Scientist: The target is a betaproteobacterial protein containing a PEP-CTERM protein-sorting domain, and the binder is a three-helix minibinder.

Target: MRKIFAATALCAGLSLGSTAYASNNLTVDLGPVGANQTFSQVIQKSQGYFSDTWTFSVVEDIFSAGSVSNLSIKLPSLNLLNISNLSAQLYDGLGNMLYNLDLDPGSSADIKVGSGLFQVGTGYHFAISGFADGAAGGQYVFAVTTLPVPEPETYAMMLAGLGLIGAVARRRMKREG

Starting binder: DEREDMMALYAQFNLLVALVKSPNVPSEVVERIMEAFRRKLEELREKYPDREELFDAAEENFEELVEEFRRQQ

Co-folded model of the target and the binder:
Amino acid sequence: MRKIFAATALCAGLSLGSTAYASNNLTVDLGPVGANQTFSQVIQKSQGYFSDTWTFSVVEDIFSAGSVSNLSIKLPSLNLLNISNLSAQLYDGLGNMLYNLDLDPGSSADIKVGSGLFQVGTGYHFAISGFADGAAGGQYVFAVTTLPVPEPETYAMMLAGLGLIGAVARRRMKREG
Amino acid sequence: DEREDMMALYAQFNLLVALVKSPNVPSEVVERIMEAFRRKLEELREKYPDREELFDAAEENFEELVEEFRRQQ
């Protein structure tokens, strides 16, 4: 059973001295990132524009996929939580854009995805922005997974092997259920 | 290039598998990542028509995982 998220901010992003429209831009440092890691976080935003920064360093060459998803809650007569104009970009330590997640074929208005190779280095960051327009603001989920850089010949065999992973998962669920 | 595209598809599938296993990730997020994977798969299928069997296998396995996820909800 999935846990119900009430509202969570991992780092201080809200100011108590602000009005209902206060900016809650945040900067979060993920620290050193290597292969075979997964991170996910639900982020709450007050009404208004936001521009968040997720910094990290890369301690070994990796291949990574990431996503940013609008977690919208709409009731029949009330748009409670929503983000419009969700946008995400990835930058290196010199400020060069490495990837614009908005342009990925998998991306849509409510989810931004991207993937790529990362060399060892510092100063990487994701820039995540949008306009929280729900009555209670908005929420997004930021998620990343990292892999070792695969050898060229193995990617086709890895894709063909997706069923094996699924079959093992189904057997485990049946035994435990 | 083809190699990079296939690695990207595989990495995105691994993100999905990791999030399906994470009980604290909302199911709506998992569903959106599933939809993103489907769009990526469709895009790559059009780009590499000579790889039909690979994409057929990947899609079958993906849809089995989707069915199992939705059944457990």
């Amino acid at each position: 059973m999935r846990k119900i998220f009430a509202a969570t901010a991992l780092c201080a992003g809200l100011s108590l001295g602000s009005t209902a429209y206060a900016s809650n831009n945040l900067t979060v440092d993920l620290g050193p990132v290597g292969a075979n890691q997964t991170f996910s976080q639900v982020i709450q935003k007050s009404q208004g524009y936001f521009s968040d920064t997720w910094t990290f360093s890369v301690v070994e060459d990796i291949f990574s996929a990431g996503s940013v998803s609008n977690l919208s809650i709409k009731l029949p007569s009330l748009n409670l939580l929503n983000i419009s104009n969700l946008s995400a970009q990835l930058y290196d330590g010199l400020g060069n854009m490495l990837y614009n997640l908005d342009l990925d074929p998998g991306s849509s208005a409510d989810i931004k995805v991207g993937s790529g190779l990362f060399q060892v280095g510092t100063g990487y960051h994701f820039a995540i922005s949008g306009f929280a327009d729900g009555a209670a603001g908005g929420q997004y989920v930021f998620a990343v997974t990292t892999l070792p850089v695969p050898e060229p010949e193995t990617y086709a065999m890895m894709l063909a092997g997706l069923g094996l992973i699924g079959a093992v998962a189904r057997r485990r669920m049946k035994r435990e259920g | 290039d083809e190699r990079e595209d296939m690695m990207a598809l595989y990495a995105q599938f691994n993100l999905l598998v990791a999030l399906v296993k994470s009980p604290n990730v909302p199911s709506e997020v998992v569903e959106r990542i599933m939809e993103a994977f489907r769009r990526k798969l469709e895009e790559l299928r059009e780009k590499y028509p000579d790889r039909e069997e690979l994409f057929d296998a990947a899609e079958e396995n993906f849809e089995e995982l989707v069915e199992e996820f939705r059944r457990q909800q």

Where is the site?

Colleague: It spans a face of the target's strands, nearby loops and the helical stretch around Tyr155 to Gly163. Every structure and outcome here comes from prediction, with no binding measured.

Scientist: Is Arg39Phe, in the binder's second helix, predicted to harm or help the complex?

Colleague: Neither; it is roughly neutral and is not kept. Arg39 hydrogen-bonds to the backbone of target Gly106, while phenylalanine only grazes that residue and Pro105. The bond appears dispensable.

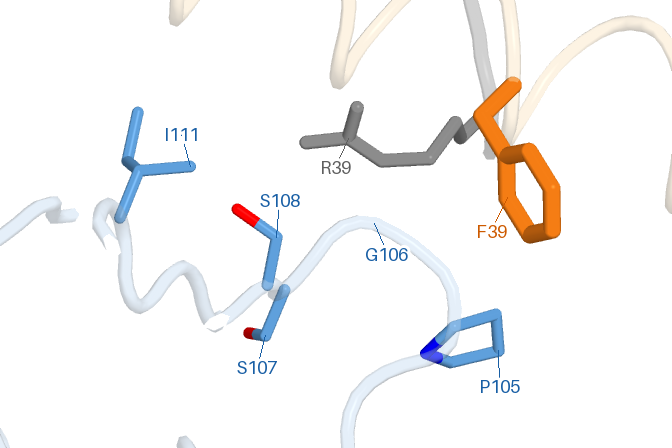
Arg39Phe near target Pro105 and Gly106, with the old side chain gray, the new one orange and target residues blue. Only one of the repeated predictions is pictured each time, with dashes for its possible hydrogen bonds; the text goes by what most predictions agree on, which may be fewer bonds.

Scientist: Is Arg3Met, in the first helix, predicted to bind better, worse or the same?

Colleague: Better, and it becomes the baseline. Arginine lies against target Pro152 and Tyr155; methionine keeps only the tyrosine. An uncharged, flexible chain may suit that aromatic ring better.

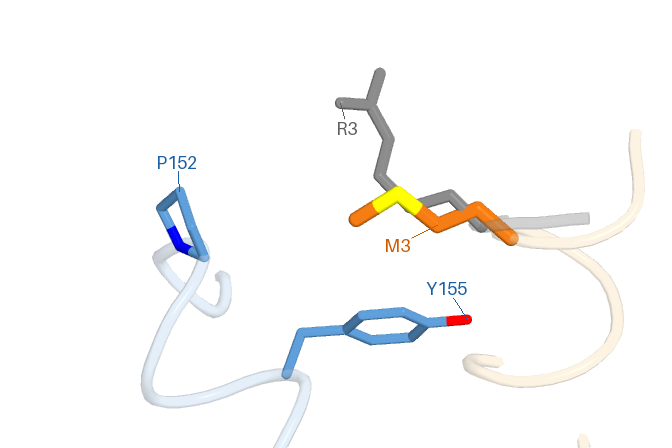
Arg3Met with target Pro152 and Tyr155.

Scientist: Is predicted binding lower or higher after Leu15Ile, further along that helix?

Colleague: Lower, so leucine stays. It rests on target Ala65, Gly66, Ala143, Val144 and Thr145. Isoleucine misses Ala143 and Val144, and binder Leu19 loses Ala143 too, though some contacts form elsewhere. Branching nearer the backbone probably fits this patch of small side chains less well.

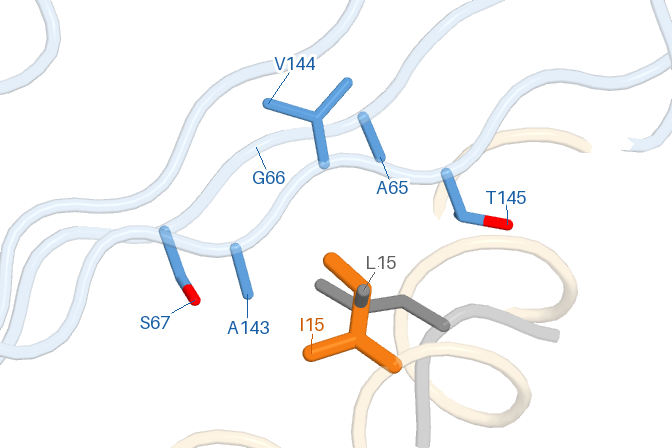
Leu15Ile among target Ala65, Gly66 and Ala143 to Thr145.

Scientist: In which direction does Ala18Leu, a turn away, push predicted binding?

Colleague: Nowhere much, and alanine stays. Alanine touches target Thr38, and leucine adds Ser40 and Thr145. But the binder shifts, losing the salt bridge from its Lys40 to target Asp104, so gains and losses may cancel.

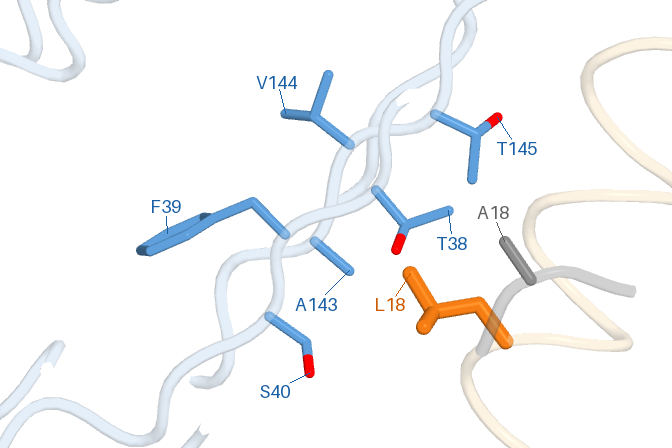
Ala18Leu near target Thr38, Ser40 and Thr145.

Scientist: With Arg32Ile in the second helix, should we expect improvement?

Colleague: No, expect a decline, so it is dropped. Arg32 hydrogen-bonds to the backbone of target Asn70 and lies against Asp110. With isoleucine, the binder cannot be placed reliably. A short hydrocarbon offers neither the hydrogen bond nor a charge to complement the aspartate, which may be why.

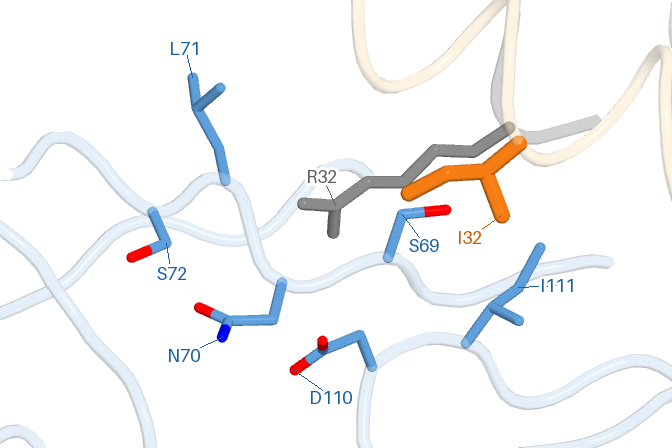
Arg32Ile near target Asn70 and Asp110.

Scientist: Suppose Gln73Leu were present, at the binder's very end. Would predicted binding be poorer?

Colleague: No, about as good as before, and the baseline stands. Neither residue makes lasting contact with the target.

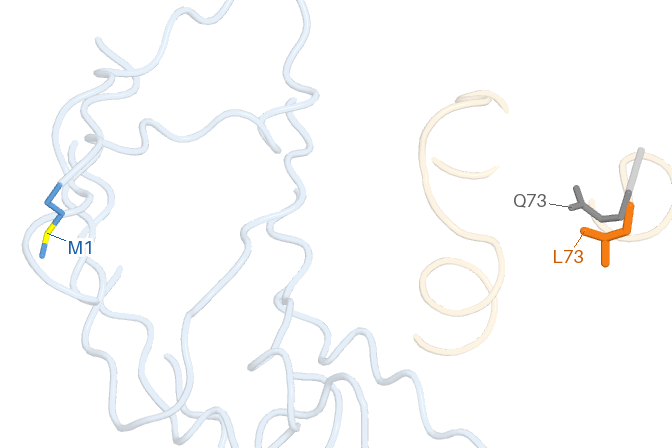
Gln73Leu with target Met1.

Scientist: Is Ala57Ile, in the third helix, harmful or helpful in the prediction?

Colleague: Roughly neutral, and it is left out. Alanine meets target Gly163, whereas isoleucine meets Leu164, apparently an even trade.

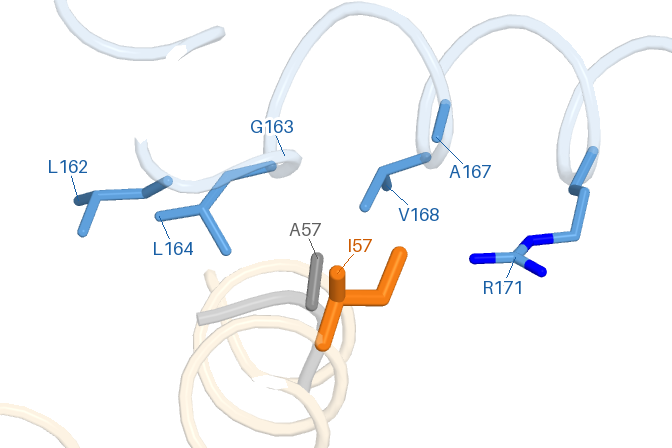
Ala57Ile beside target Gly163 and Leu164.

Scientist: How does Glu28Gln, early in the second helix, compare with the baseline?

Colleague: It is predicted to be far better and is carried forward. Glutamate rests against target Leu71. Glutamine keeps that contact and reaches Ser72, hydrogen-bonding to its backbone. The amide can donate a hydrogen bond, which a charged carboxylate cannot, and removing the charge may also ease burial beside leucine.

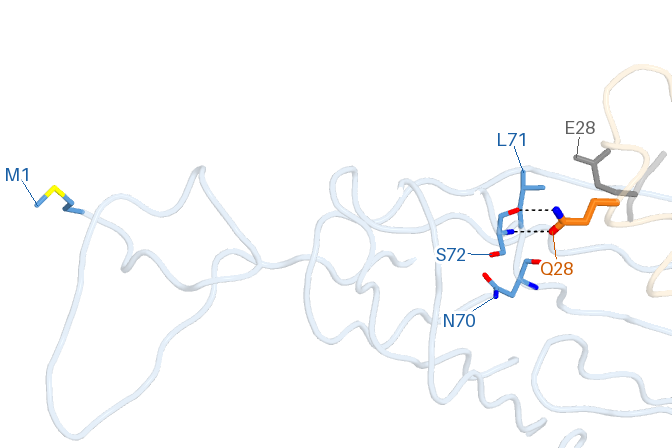
Glu28Gln with target Leu71 and Ser72.

Scientist: Does Met6Phe, in the first helix, lower or raise predicted binding?

Colleague: Neither, so methionine stays. It touches target Leu159, and phenylalanine adds Tyr155. Either hydrophobic side chain seems adequate against this helix.

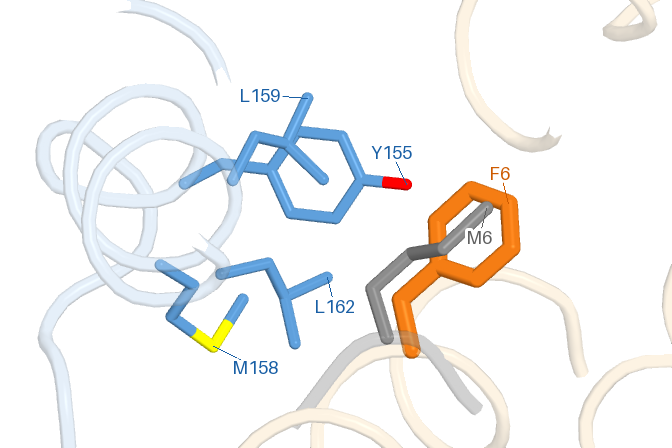
Met6Phe near target Tyr155 and Leu159.

Scientist: Which way does Leu15Gly/Ile33Lys/Ala36Ile, spanning the first two helices, push predicted binding?

Colleague: Sharply downward, and it is discarded. In the baseline, Leu15 covers the target patch around Ala65 and Ala143, Ile33 meets target Ile111, and Ala36 meets target Gly106 and Val113. The variant has no dependable placement. Glycine removes a side chain and can weaken a helix, lysine brings charge to a hydrophobic contact, and isoleucine adds bulk, but their effects cannot be separated.

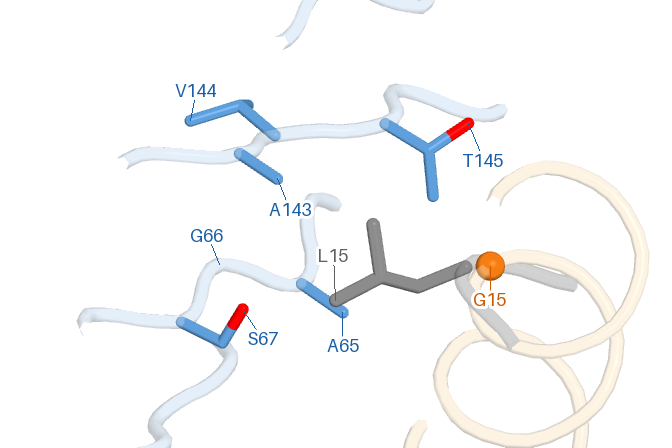
Leu15Gly near target Ala65 and Ala143, with the variant laid onto the earlier design's pose.

Scientist: Should we expect Ala36Ser alone to improve the binder?

Colleague: No, expect no meaningful difference; alanine is retained. Serine remains against target Gly106, hydrogen-bonds to its backbone and exchanges Val113 for Ile111. Either small residue seems to fit beside this loop.

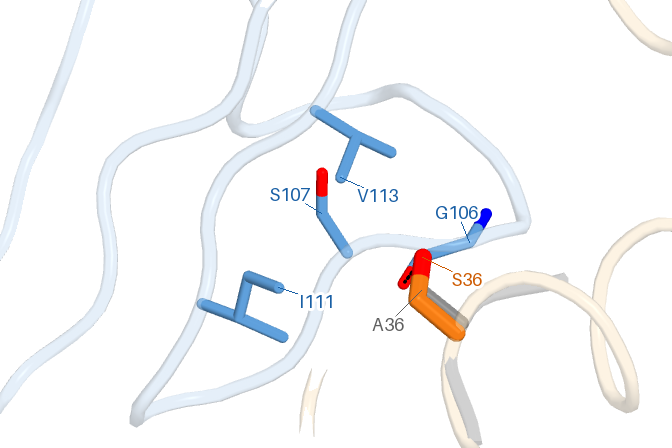
Ala36Ser with target Gly106, Ile111 and Val113.

Scientist: Would Val29Ala, in the second helix, make a poorer binder?

Colleague: No, a far better one by prediction, and it is the new baseline. Valine touches target Ser69 and Val141, alanine only Val141. However, binder Pro26 now reaches target Val42 and Val141, and binder Arg32 settles against Asn70, though binder Ile33 and Phe13 lose contacts. The smaller residue may let this end sit closer, and alanine also favors helices.

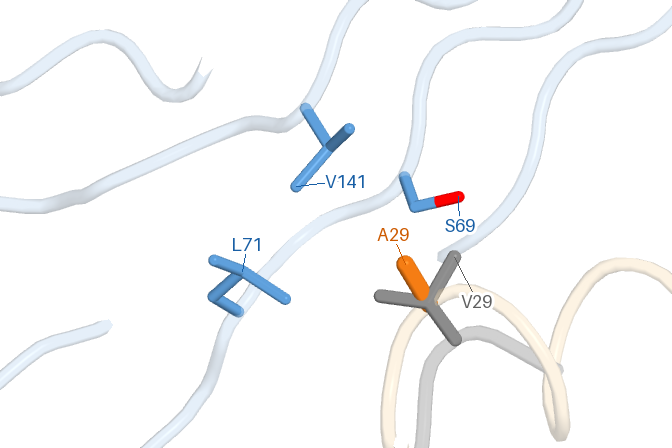
Val29Ala near target Ser69, Leu71 and Val141.

Scientist: Is Glu4Met/Ile33Leu/Glu43Asp predicted to be harmful or helpful?

Colleague: Helpful, and all three are kept. In the first helix, Glu4 has no stable partner, while methionine reaches target Phe63. In the second, Ile33 touches target Ser67, whereas leucine meets Ile111, and position 43 stays against target Pro105. The new hydrophobic pairings are plausible contributors, but no single change can take the credit.

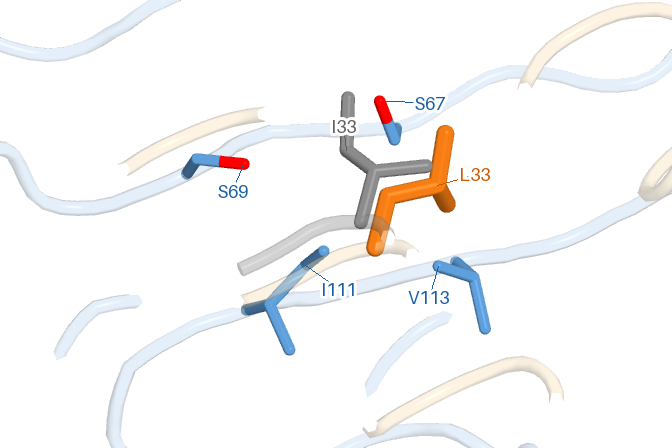
Ile33Leu with target Ser67 and Ile111.

Scientist: Is Glu2Val, at the start of the first helix, better, worse or the same?

Colleague: The same in the prediction, so it is not adopted. Glutamate only brushes target Tyr155, and valine finds no consistent partner.

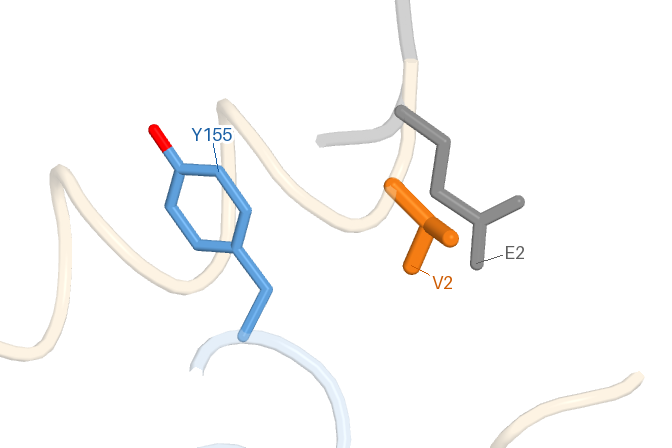
Glu2Val near target Tyr155.

Scientist: Is modelled binding lower or higher with Ala18Tyr?

Colleague: Essentially unchanged, and alanine stays. Tyrosine extends the contact from target Thr38 to Phe39 and Ser40, hydrogen-bonding to the serine's backbone and side chain. Those contacts don't explain the flat result, but as with leucine here, extra reach brings no advantage.

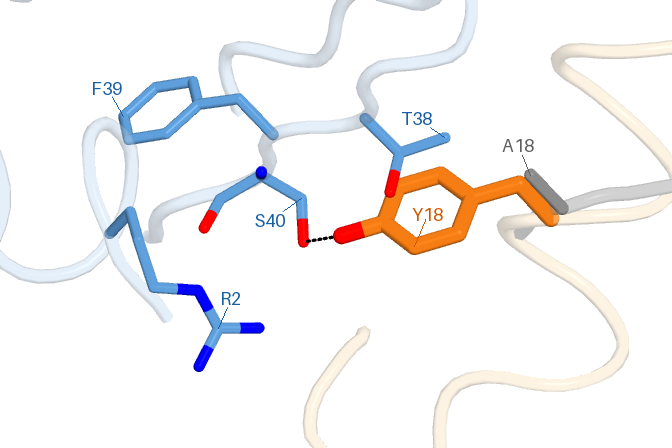
Ala18Tyr with target Thr38, Phe39 and Ser40.

Scientist: Where does Ala18Ser/Ala36Trp/Glu64Tyr, spread over all three helices, move predicted binding?

Colleague: Downward, so the baseline holds. Ser18 keeps target Thr38. Trp36 retains target Gly106 and Val113 and hydrogen-bonds to Asp104, but loses Ile111. Tyr64 reaches target Arg170, Met173 and Lys174, where glutamate has no firm contact. Binder Ala8 and Gln12 gain contacts, while binder Asn14 loses Leu147, Leu15 loses Ala65, and Arg39 loses its bond to Gly106. Tryptophan's bulk might disturb the fit, though this variant cannot isolate it.

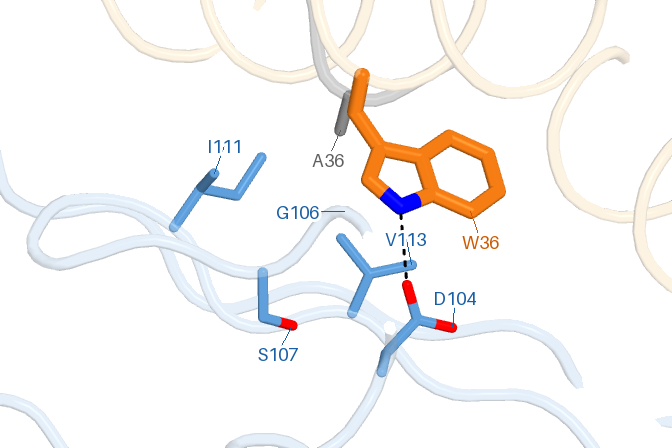
Ala36Trp among target Asp104, Gly106, Ile111 and Val113.

Scientist: If we introduced Gln12Asn in the first helix, should we expect improvement?

Colleague: No, expect much the same, and glutamine stays. It skims target Ala65, Asp104 and Val113; the shorter amide skims Ala65, Val113 and Ser115. Neither engages firmly.

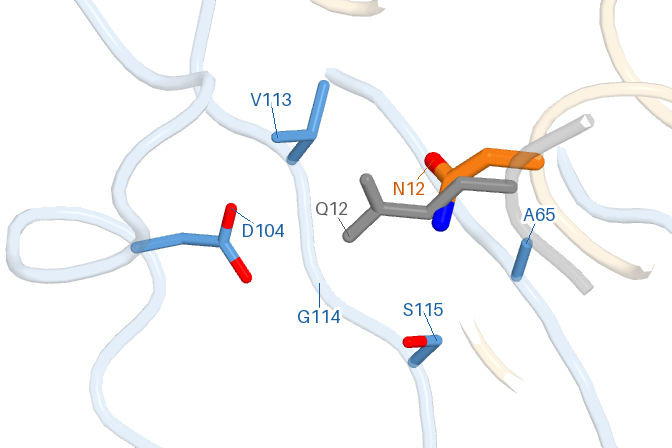
Gln12Asn near target Ala65, Asp104, Val113 and Ser115.

Scientist: Suppose the third helix carried Leu54Tyr. Would predicted binding suffer?

Colleague: No, it is about as good as before, and the change is not kept. Tyrosine makes fuller contact with target Leu159, which leucine only grazes, without evident benefit.

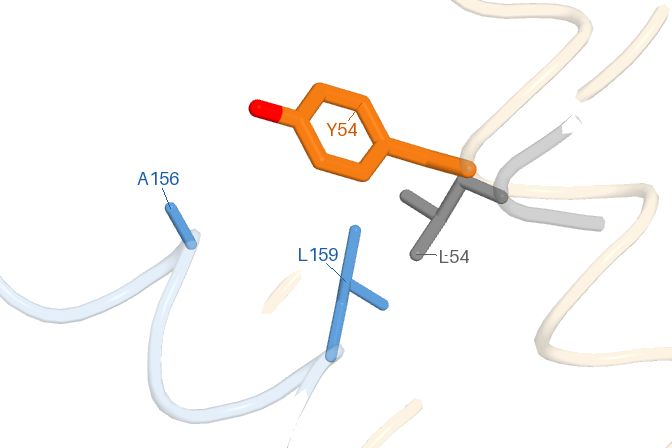
Leu54Tyr beside target Ala156 and Leu159.

Scientist: Which design is best overall?

Colleague: The one carrying Arg3Met/Glu4Met/Glu28Gln/Val29Ala/Ile33Leu/Glu43Asp. It is predicted to bind far better than the start, with a confidently modelled interface.

Final binder: DEMMDMMALYAQFNLLVALVKSPNVPSQAVERLMEAFRRKLEDLREKYPDREELFDAAEENFEELVEEFRRQQ

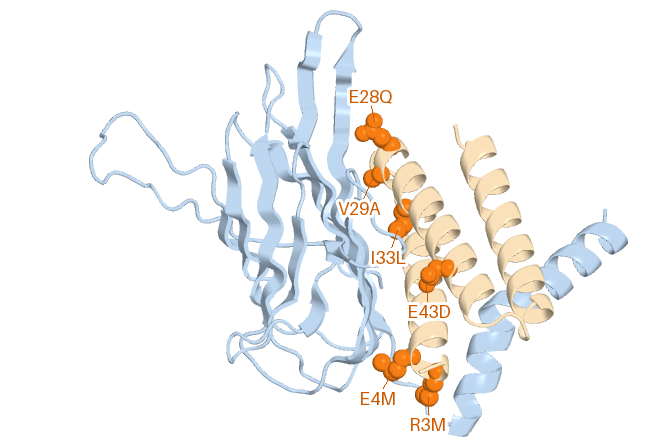
The whole final complex, with the target pale blue, the binder pale orange and side chains that differ from the start as orange spheres.

Scientist: What does this target want from a binder?

Colleague: The predictions favor a largely hydrophobic first helix. Leucine at 15 fits the target's Ala65 and Ala143 patch, and methionine at 3 suits its Tyr155. Binder Met4, Met7 and Ala11 cover target Phe63, and binder Tyr10 and Phe13 meet target Leu162, though their individual worth is untested.

On the second helix, they favor glutamine at 28 and arginine at 32, bonding to the target backbone at Ser72 and Asn70, with the arginine also pairing with Asp110. Position 29 does best small, as alanine. Leucine at 33 and a small residue at 36 fit against target Ile111, although the evidence for preferring them comes from combined changes.

They argue against isoleucine at 15 or 32 and against restoring glutamate at 28 or valine at 29, and less certainly against charge at 33 or bulk at 36. Larger side chains at 6, 18, 54 or 57 bring no predicted gain, even when they touch more of the target.